The target is a bacterial protein of the SCP-2 sterol transfer family, and the binder is a nanobody (VHH) directed at a mostly helical patch on its surface.

Target sequence: MGKYITNIDQLYKGISGMFGSADQVPEVKQKILNTGLVLELHYLNPEGKIVIDASSGEQIKVYTGEWPDSVNPKVKMEMDSDIAHLYWLGKVNFMMATLKKDIRTVGNLGEVLKLVPVLGPLFGLYINFLKNNGMGDLVV

Starting nanobody: QVQLVESGGGLVQPRGSLRLSCAASGFTIEYAMMSWYRQAPGKEREMVSTILVANGETNYSDSVKGRFTISRDNAKNTVYLHMNSLKPEDTAVYYCNARTDKGEPWGQGTQVTVSS

The two are predicted to dock like this:
């Protein structure tokens, strides 16, 4: 349904792969863990859900589709799958996307706004994962 | 509960300057996105400037780049719009807006009039 993301598994793999590589940027990984944030991402066109759980303090856990009842997201965000994809390619300014309502947040937006400034180093990890895992055509 | 109060508007001659203030209450601006919008008669409200307060990142509309500066003072829970080189086209009601976990309040606006 999207221009770039036509199967939600593409986004699931890319985002899981990016966070799975976070040991390559340990300072950024630690800043994310320090937030303790549990964030639910609801994607549209195609539809899917990811939860990023930084609450353990040791690992960033990524759930795709479903998650255990013990995982309780405190903030929920909604956006088109293409917007999420373009964001991790470094092509979407979060502040402007929020103003245009391309990215919509329910819950504690303040916690999300603390996190966004530290995410930039992950863009390279996302791009590299796509290239190295047969999804290089998605790098636009 | 959550409120934004603008001040600092007025009548100014072309190429003059003004500083607008937006004082926030009921939430801390530190974790907010704070914006200035303006609306001229017969026109749609348009974004002028925005600041992500936590890290100080700013954005400006093309029509005000180089002339207007948004800034913040976390201790006073206030954002400012410094307007320089004012033109008659800048005449509008200026509104402060915040995006926060407690809502998206708007101020009541402050009139800026740049005479010819």
């Amino acid at each position: 349904m999207g221009k770039y993301i036509t199967n939600i598994d593409q986004l699931y793999k890319g985002i899981s792969g990016m966070f799975g590589s976070a040991d390559q940027v340990p300072e950024v990984k630690q800043k994310i863990l320090n937030t303790g944030l549990v964030l639910e991402l609801h994607y549209l066109n195609p539809e899917g859900k990811i939860v990023i759980d930084a609450s353990s303090g040791e690992q960033i856990k990524v759930y795709t589709g479903e998650w255990p009842d013990s995982v309780n997201p405190k903030v929920k965000m909604e956006m088109d799958s293409d917007i999420a994809h373009l964001y991790w390619l470094g092509k979407v300014n979060f502040m402007m996307a929020t103003l245009k309502k391309d990215i919509r947040t329910v819950g504690n937006l303040g916690e999300v706004l603390k996190l966004v400034p530290v995410l930039g180093p992950l863009f390279g990890l996302y791009i590299n994962f796509l290239k190295n895992n047969g999804m290089g055509d998605l790098v636009v | 509960q959550v409120q934004l109060v603008e001040s600092g508007g007025g009548l100014v001659q072309p190429r003059g300057s003004l500083r607008l203030s937006c004082a926030a209450s009921g939430f801390t601006i530190e974790y907010a996105m704070m914006s200035w919008y303006r609306q001229a008669p017969g026109k749609e409200r348009e974004m002028v400037s925005t600041i992500l307060v936590a890290n100080g990142e700013t954005n400006y509309s093309d029509s005000v780049k180089g002339r207007f500066t948004i800034s913040r003072d976390n201790a006073k829970n206030t954002v400012y719009l410094h307007m320089n080189s004012l033109k008659p086209e800048d005449t509008a009601v200026y509104y402060c807006n915040a995006r926060t976990d407690k809502g998206e309040p708007w101020g009541q606006g402050t009139q800026v009039t740049v005479s010819s």

The site spans target residues Asn93 to Lys101 and Gly107 to Pro117. Helices supply Met95, Met96, Thr98, Leu99, Leu109, Leu113, Lys114, Val116 and Pro117, while Asn93, Lys101 and Asn108 lie in loops. At the start, the nanobody's Met33 and Thr50 rest against target Met95 and Leu99, with its Tyr31, Asn55, Glu57 and Asn59 also in contact. Numbering is sequential along each chain and follows no antibody scheme. All structures and binding outcomes here are computed predictions, not measurements.

## Mutant 1: Asp101Arg

Asp101Arg, in CDR3, gives a predicted loss against the starting design, which remains the running best. The aspartate only grazes target Asn108, Leu109 and Gly110. The mutant has no reliable modelled pose, so the arginine's contacts are unknown. A short acidic side chain often suits the beginning of a helix, and a long cationic one may fit this spot less well.

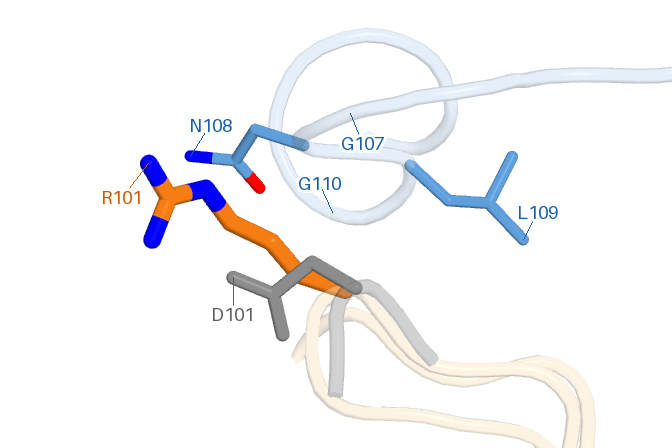
Asp101Arg laid onto the earlier pose near target Asn108, Leu109 and Gly110, with the old side chain gray, the new one orange and target residues blue. These views use one predicted model apiece and draw its polar contacts as dashes; the text follows the consensus of the predictions, so the two can differ.

## Mutant 2: Met33Ile

The CDR1 swap Met33Ile brings a large predicted gain and becomes the running best. Methionine lies against target Met95 and Leu99; isoleucine keeps both and also reaches Thr98 and Leu113. Elsewhere, binder Leu52 picks up target Met95, and binder Arg99 forms a hydrogen bond to the backbone of target Thr98.

As the only swap, it earns the credit. Both residues are hydrophobic, so shape is the likely difference: compact, branched isoleucine may nest between the two target segments with less flexibility to lose.

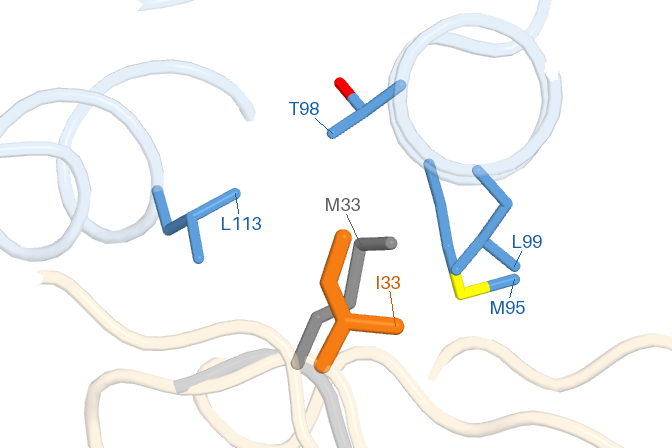
Met33Ile among target Met95, Thr98, Leu99 and Leu113.

## Mutant 3: Ile51Glu/Leu52Val

A large predicted loss follows Ile51Glu/Leu52Val in CDR2, and the pair is dropped. Beforehand, Ile51 just brushes target Met95, while Leu52 sits against Met95 and Leu113. The mutant cannot be placed with confidence. Position 51 usually faces into a nanobody's core, where a charge could disturb the loop, but the shorter, branched valine may also contribute.

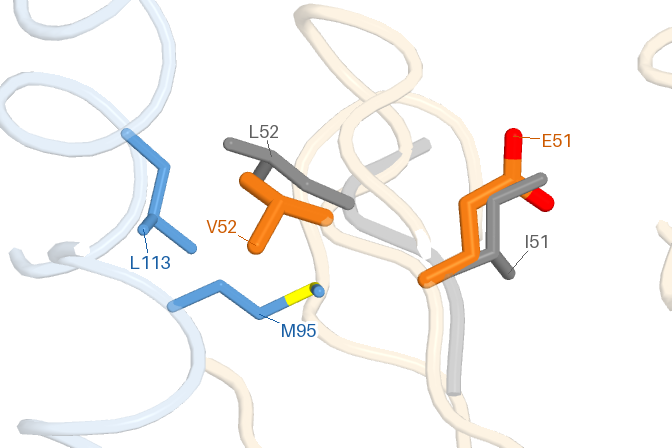
Leu52Val and Ile51Glu laid onto the earlier pose beside target Met95 and Leu113.

## Mutant 4: Ile33Arg/Thr58Ala/Glu104Thr

Ile33Arg/Thr58Ala/Glu104Thr produces a large predicted loss, leaving the running best unchanged. No dependable pose emerges, so only the old contacts offer clues. Arginine puts a charge where Ile33 meets target Met95, Thr98, Leu99 and Leu113, and threonine removes the salt bridge from CDR3's Glu104 to target Lys101. Either could be costly. Thr58 in CDR2 hardly reaches target Met95, though its swap cannot be ruled out.

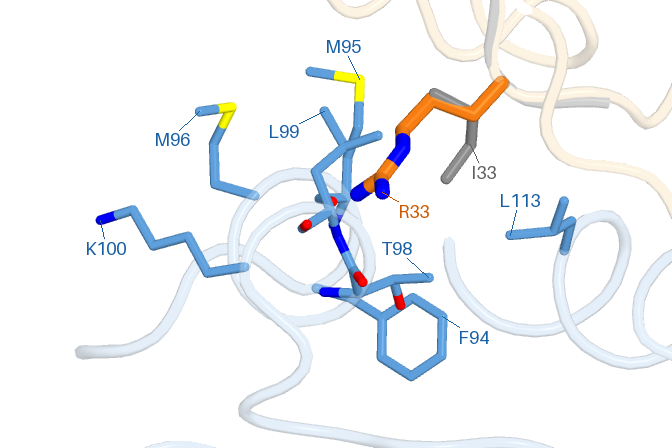
Ile33Arg laid onto the earlier pose, with target Met95, Thr98, Leu99 and Leu113 around it.

## Mutant 5: Ala32Ser/Thr50Val/Arg99Asn

With Ala32Ser/Thr50Val/Arg99Asn the result is a predicted gain, and all three swaps carry forward. In CDR3, Arg99 bonds to the backbone of target Thr98 and leans on Leu99, but it also holds a positive charge near target Lys101. Neutral asparagine simply rests against Thr98.

Val50 in CDR2 keeps threonine's contacts with target Met95 and Leu99, and position 32 in CDR1 stays at the fringe of target Leu113. Relief of charge repulsion is a plausible explanation, although no swap is isolated.

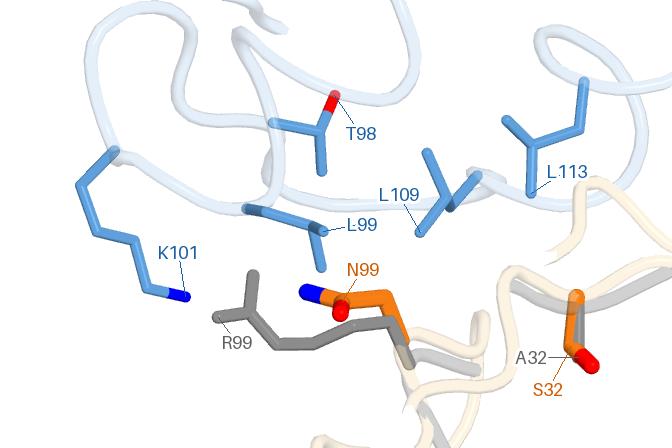
Arg99Asn and Ala32Ser near target Thr98, Leu99, Lys101 and Leu113.

## Mutant 6: Val50Thr/Asn99Met

Val50Thr/Asn99Met leaves predicted binding about level, so the running best keeps Val50 and Asn99. Threonine touches target Met95 and Leu99 just as valine does, and methionine adds target Leu99 to the contact with Thr98. Unless the swaps cancel out, both positions have some latitude. That would fit the previous gain owing more to removing arginine than to installing asparagine.

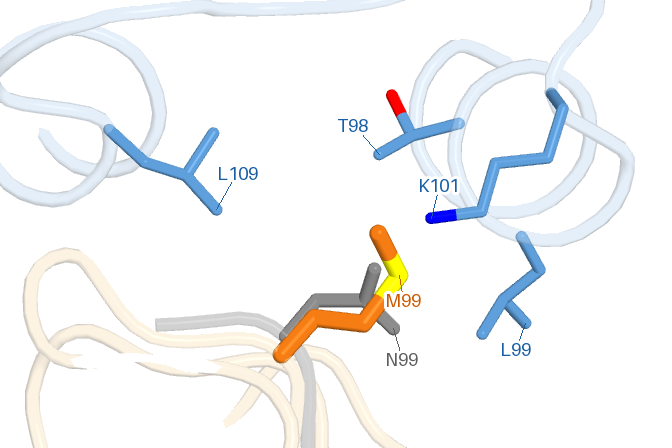
Asn99Met beside target Thr98, Leu99 and Lys101.

## Mutant 7: Ser35Val/Leu52Ser

Ser35Val/Leu52Ser yields a predicted gain and takes over as the running best. At the end of CDR1, Ser35 scarcely meets target Leu99, whereas valine makes a proper nonpolar contact. Position 52 exchanges leucine's contact with target Leu113 for serine's with Met95.

The surroundings adjust too. Binder Ala54 meets target Lys114, Asn55 hydrogen-bonds to the target's Leu113 backbone, and Asn99 bonds to target Lys101. Meanwhile binder Ile33 loses target Leu99, and Asp101 loses its packing against target Asn108 and Leu109. A smaller residue at 52 may let CDR2 settle closer, but Val35 could matter as much.

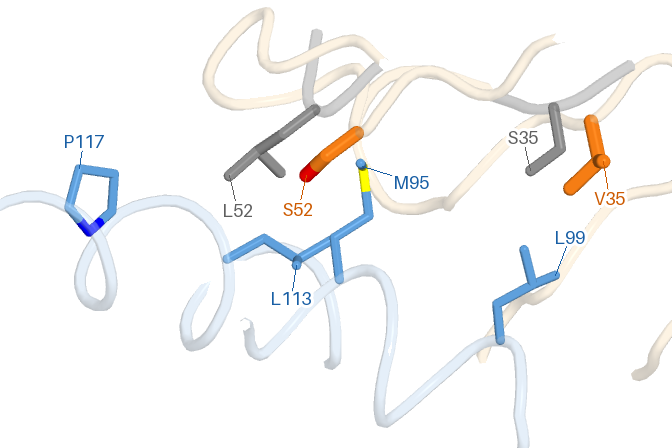
Leu52Ser and Ser35Val with target Met95, Leu99, Leu113 and Pro117.

## Mutant 8: Tyr31Pro

Predicted binding is essentially unchanged by Tyr31Pro, and tyrosine stays. In the running best this CDR1 residue lies against target Gly110; with proline, the two backbones share a hydrogen bond instead. The aromatic ring seems dispensable, or else the new bond compensates for it.

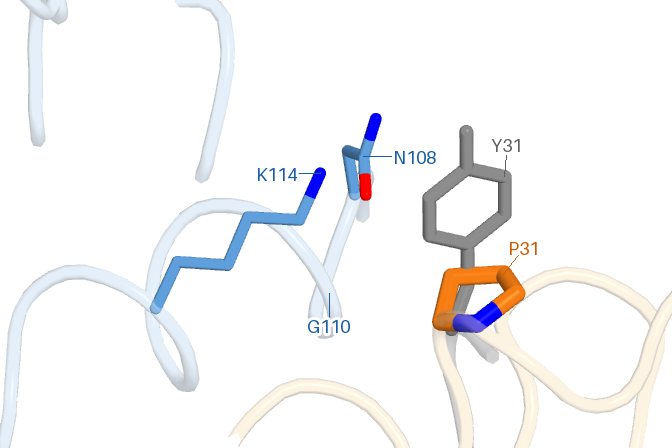
Tyr31Pro near target Asn108, Gly110 and Lys114.

## Mutant 9: Val50Ala/Asn55Leu

The CDR2 pair Val50Ala/Asn55Leu delivers a predicted gain and is the new running best. Asn55 bonds to the backbone of target Leu113 and touches Pro117. Leucine gives up that bond and spreads across target Met95, Leu113, Val116 and Pro117, a nonpolar surface well matched to it.

Ala50 keeps target Met95 but lets go of Leu99, which binder Ile33 regains. Framework Met47 reaches target Met96 and binder Ala54 reaches Leu113, while binder Tyr31 and Ser52 lose target Gly110 and Met95, respectively. Leucine's wider coverage looks the likelier cause, though the swaps arrive together.

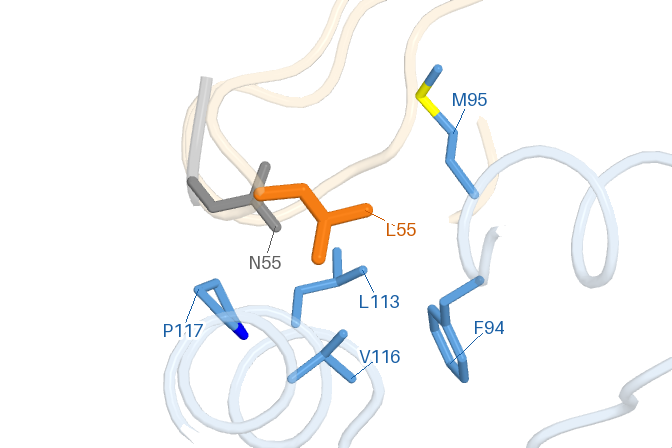
Asn55Leu against target Met95, Leu113, Val116 and Pro117.

## Mutant 10: Ser32Asn/Thr100Asn

Ser32Asn/Thr100Asn comes out as a large predicted loss and is discarded. Position 32 only skims target Leu113 before and after, and position 100 in CDR3 goes from faint contact with target Leu109 to nothing steady. These direct contacts do not explain so large a change.

Farther off, binder Val35, Met47 and Ala50 lose target Leu99, Met96 and Met95, respectively, while binder Ala50 and Asn99 pick up Leu99. The swapped residues may help shape the loops that seat the nanobody.

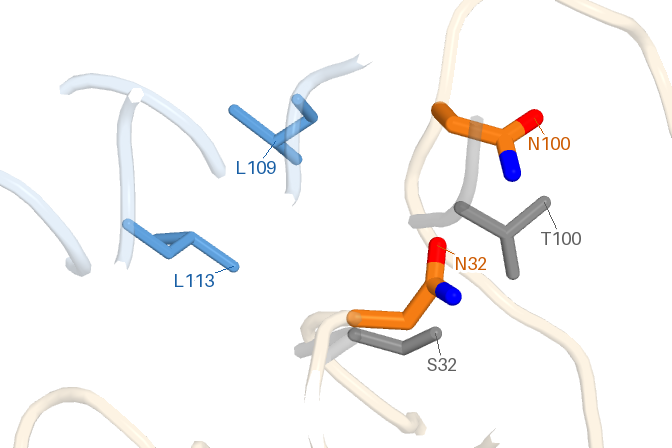
Ser32Asn and Thr100Asn with target Leu109 and Leu113.

## Mutant 11: Ser32Glu/Ala54Met/Asn99Phe

For Ser32Glu/Ala54Met/Asn99Phe the predicted loss is large, and the running best stands. Glu32 finds no stable partner, Met54 extends from target Leu113 to Lys114, and Phe99 trades the hydrogen bond to target Lys101 for packing against Thr98, Leu99 and Lys101.

Binder Ile33 gains target Leu109, but Leu55 comes away from target Met95 and Val116, and Asp101 from target Asn108. The added bulk may create local contacts while spoiling the fit nearby, though the blame cannot be assigned to one swap.

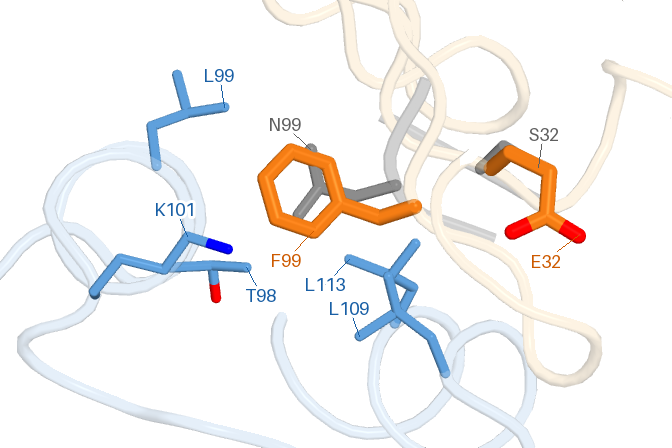
Asn99Phe and Ser32Glu near target Thr98, Leu99, Lys101 and Leu113.

## Mutant 12: Val35Leu/Ser52Ile/Leu55Val

Val35Leu/Ser52Ile/Leu55Val is set aside after a large predicted loss. Leu35 still meets target Leu99, and Ile52 presses on target Met95 and Leu113, which serine only grazes. Val55, however, retains just Pro117 from leucine's patch on the target. Binder Ala50 and Ala54 lose target Met95 and Leu113, respectively, and Asn99 loses its bond to target Lys101. Extra bulk at 52 and shorter reach at 55 are both reasonable suspects.

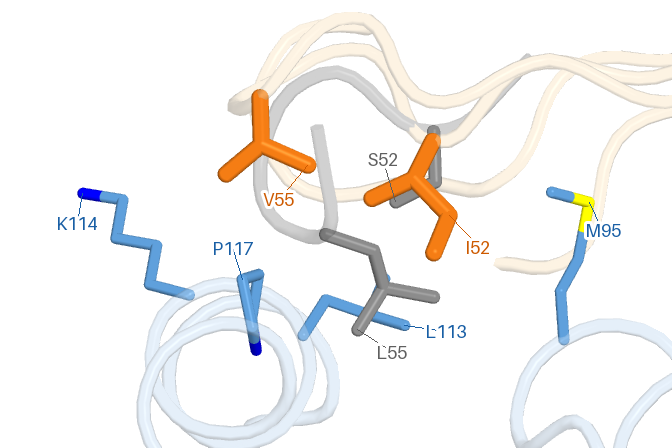
Leu55Val and Ser52Ile by target Met95, Leu113 and Pro117, with the old binder laid onto the new pose.

## Mutant 13: Val35Ser/Leu55Asn

Restoring two starting residues with Val35Ser/Leu55Asn gives a predicted loss, so neither is kept. Ser35 falls almost out of reach of target Leu99. Asn55 recovers its bond to the target's Leu113 backbone and holds Pro117, but leaves Met95 and Val116.

Binder Tyr31 and Ser52 regain their earlier contacts, while Ala54 loses target Leu113 and Asp101 loses a bond to the target's Gly110 backbone. The result supports the nonpolar pair at 35 and 55 without showing which matters more.

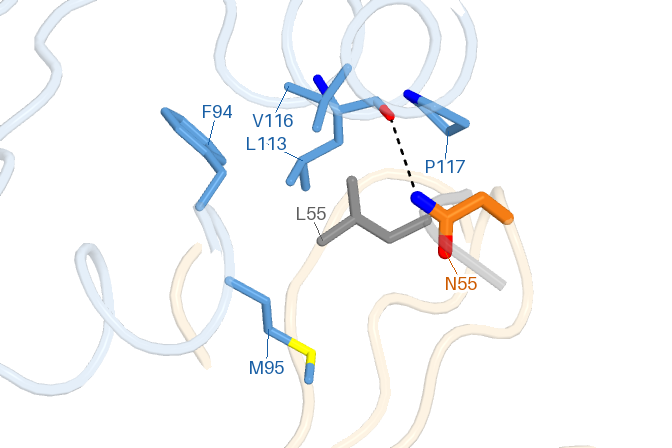
Leu55Asn beside target Met95, Leu113, Val116 and Pro117.

## Mutant 14: Ser52Val

On its own, Ser52Val causes a large predicted loss, and serine is retained. Valine makes firmer contact with target Met95 and Leu113, yet binder Ala50 and Leu55 both lose Met95, and Ala54 loses Leu113. It probably props its CDR2 neighbours away from the surface.

Size may not be the whole story, since earlier running bests carry leucine here. Every mutant with a beta-branched residue at 52 shows a large predicted loss, which suggests that bulk close to the backbone is especially awkward.

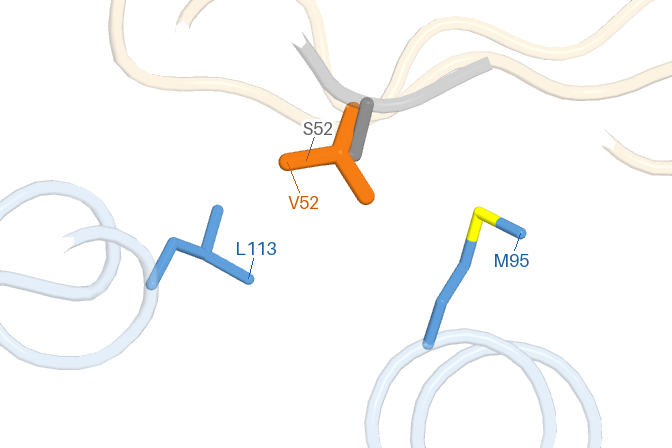
Ser52Val next to target Met95 and Leu113.

## Mutant 15: Glu57Tyr

Glu57Tyr, in CDR2, registers a predicted loss and is not adopted. Glutamate hydrogen-bonds to target Asn93 while lying along Met95. Tyrosine touches both but makes no such bond, so the polar interaction appears to be worth more here than a ring's added surface.

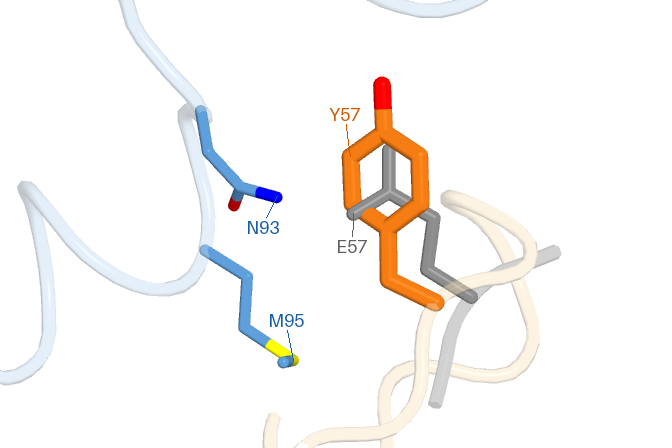
Glu57Tyr with target Asn93 and Met95.

## Mutant 16: Leu55Tyr

The outcome of Leu55Tyr is a predicted loss, and leucine stays. Leucine covers target Met95, Leu113, Val116 and Pro117, whereas tyrosine reaches only Pro117, and binder Ala54 also loses target Leu113. The long, flat side chain seems unable to follow the surface that leucine fits.

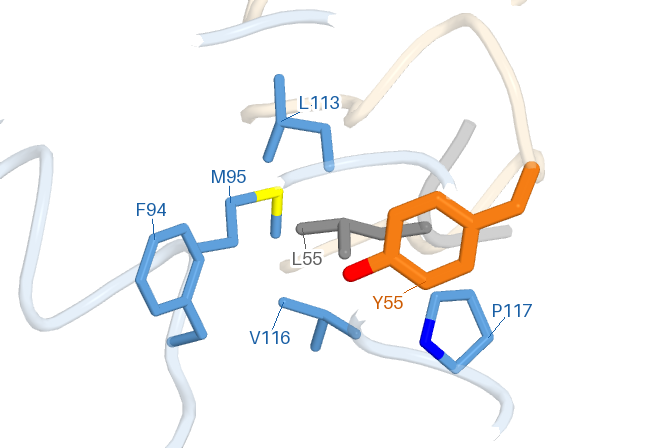
Leu55Tyr near target Met95, Leu113, Val116 and Pro117.

## The overall best and what the target wants

The overall best is mutant 9, a large predicted gain over the start, with a confidently modelled interface. It carries Ala32Ser/Met33Ile/Ser35Val/Thr50Ala/Leu52Ser/Asn55Leu/Arg99Asn.

Final nanobody: QVQLVESGGGLVQPRGSLRLSCAASGFTIEYSIMVWYRQAPGKEREMVSAISVALGETNYSDSVKGRFTISRDNAKNTVYLHMNSLKPEDTAVYYCNANTDKGEPWGQGTQVTVSS

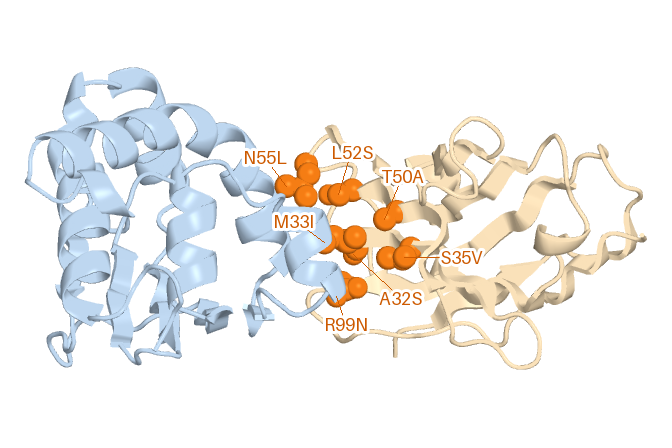
The whole final complex, with the target pale blue, the binder pale orange and side chains that differ from the start as orange spheres.

The predictions favor medium-sized aliphatic side chains over the target's hydrophobic centre. Binder Ile33, the best-supported swap, spans target Met95, Thr98, Leu99 and Leu113. Leu55 extends the coverage to target Val116 and Pro117, Val35 adds to it at target Leu99, and Met47 and Asn59 cover target Met96. Small residues at binder positions 50, 52 and 54 appear to leave room for this fit, with the clearest evidence for Ser52.

Around the rim, the predictions favor polar partners: binder Glu57 for target Asn93, Asp101 for the target backbone at Leu109 and Gly110, and Glu104 with a neutral Asn99 for target Lys101.

Single swaps argue against binder valine at 52, tyrosine at 55 or 57, and arginine at 101. Combined swaps suggest, less firmly, avoiding charge at 33 or 51, positive charge at 99 and anything larger than serine at 32. Be wary of a bigger side chain that gains contacts for itself while its neighbours lose theirs.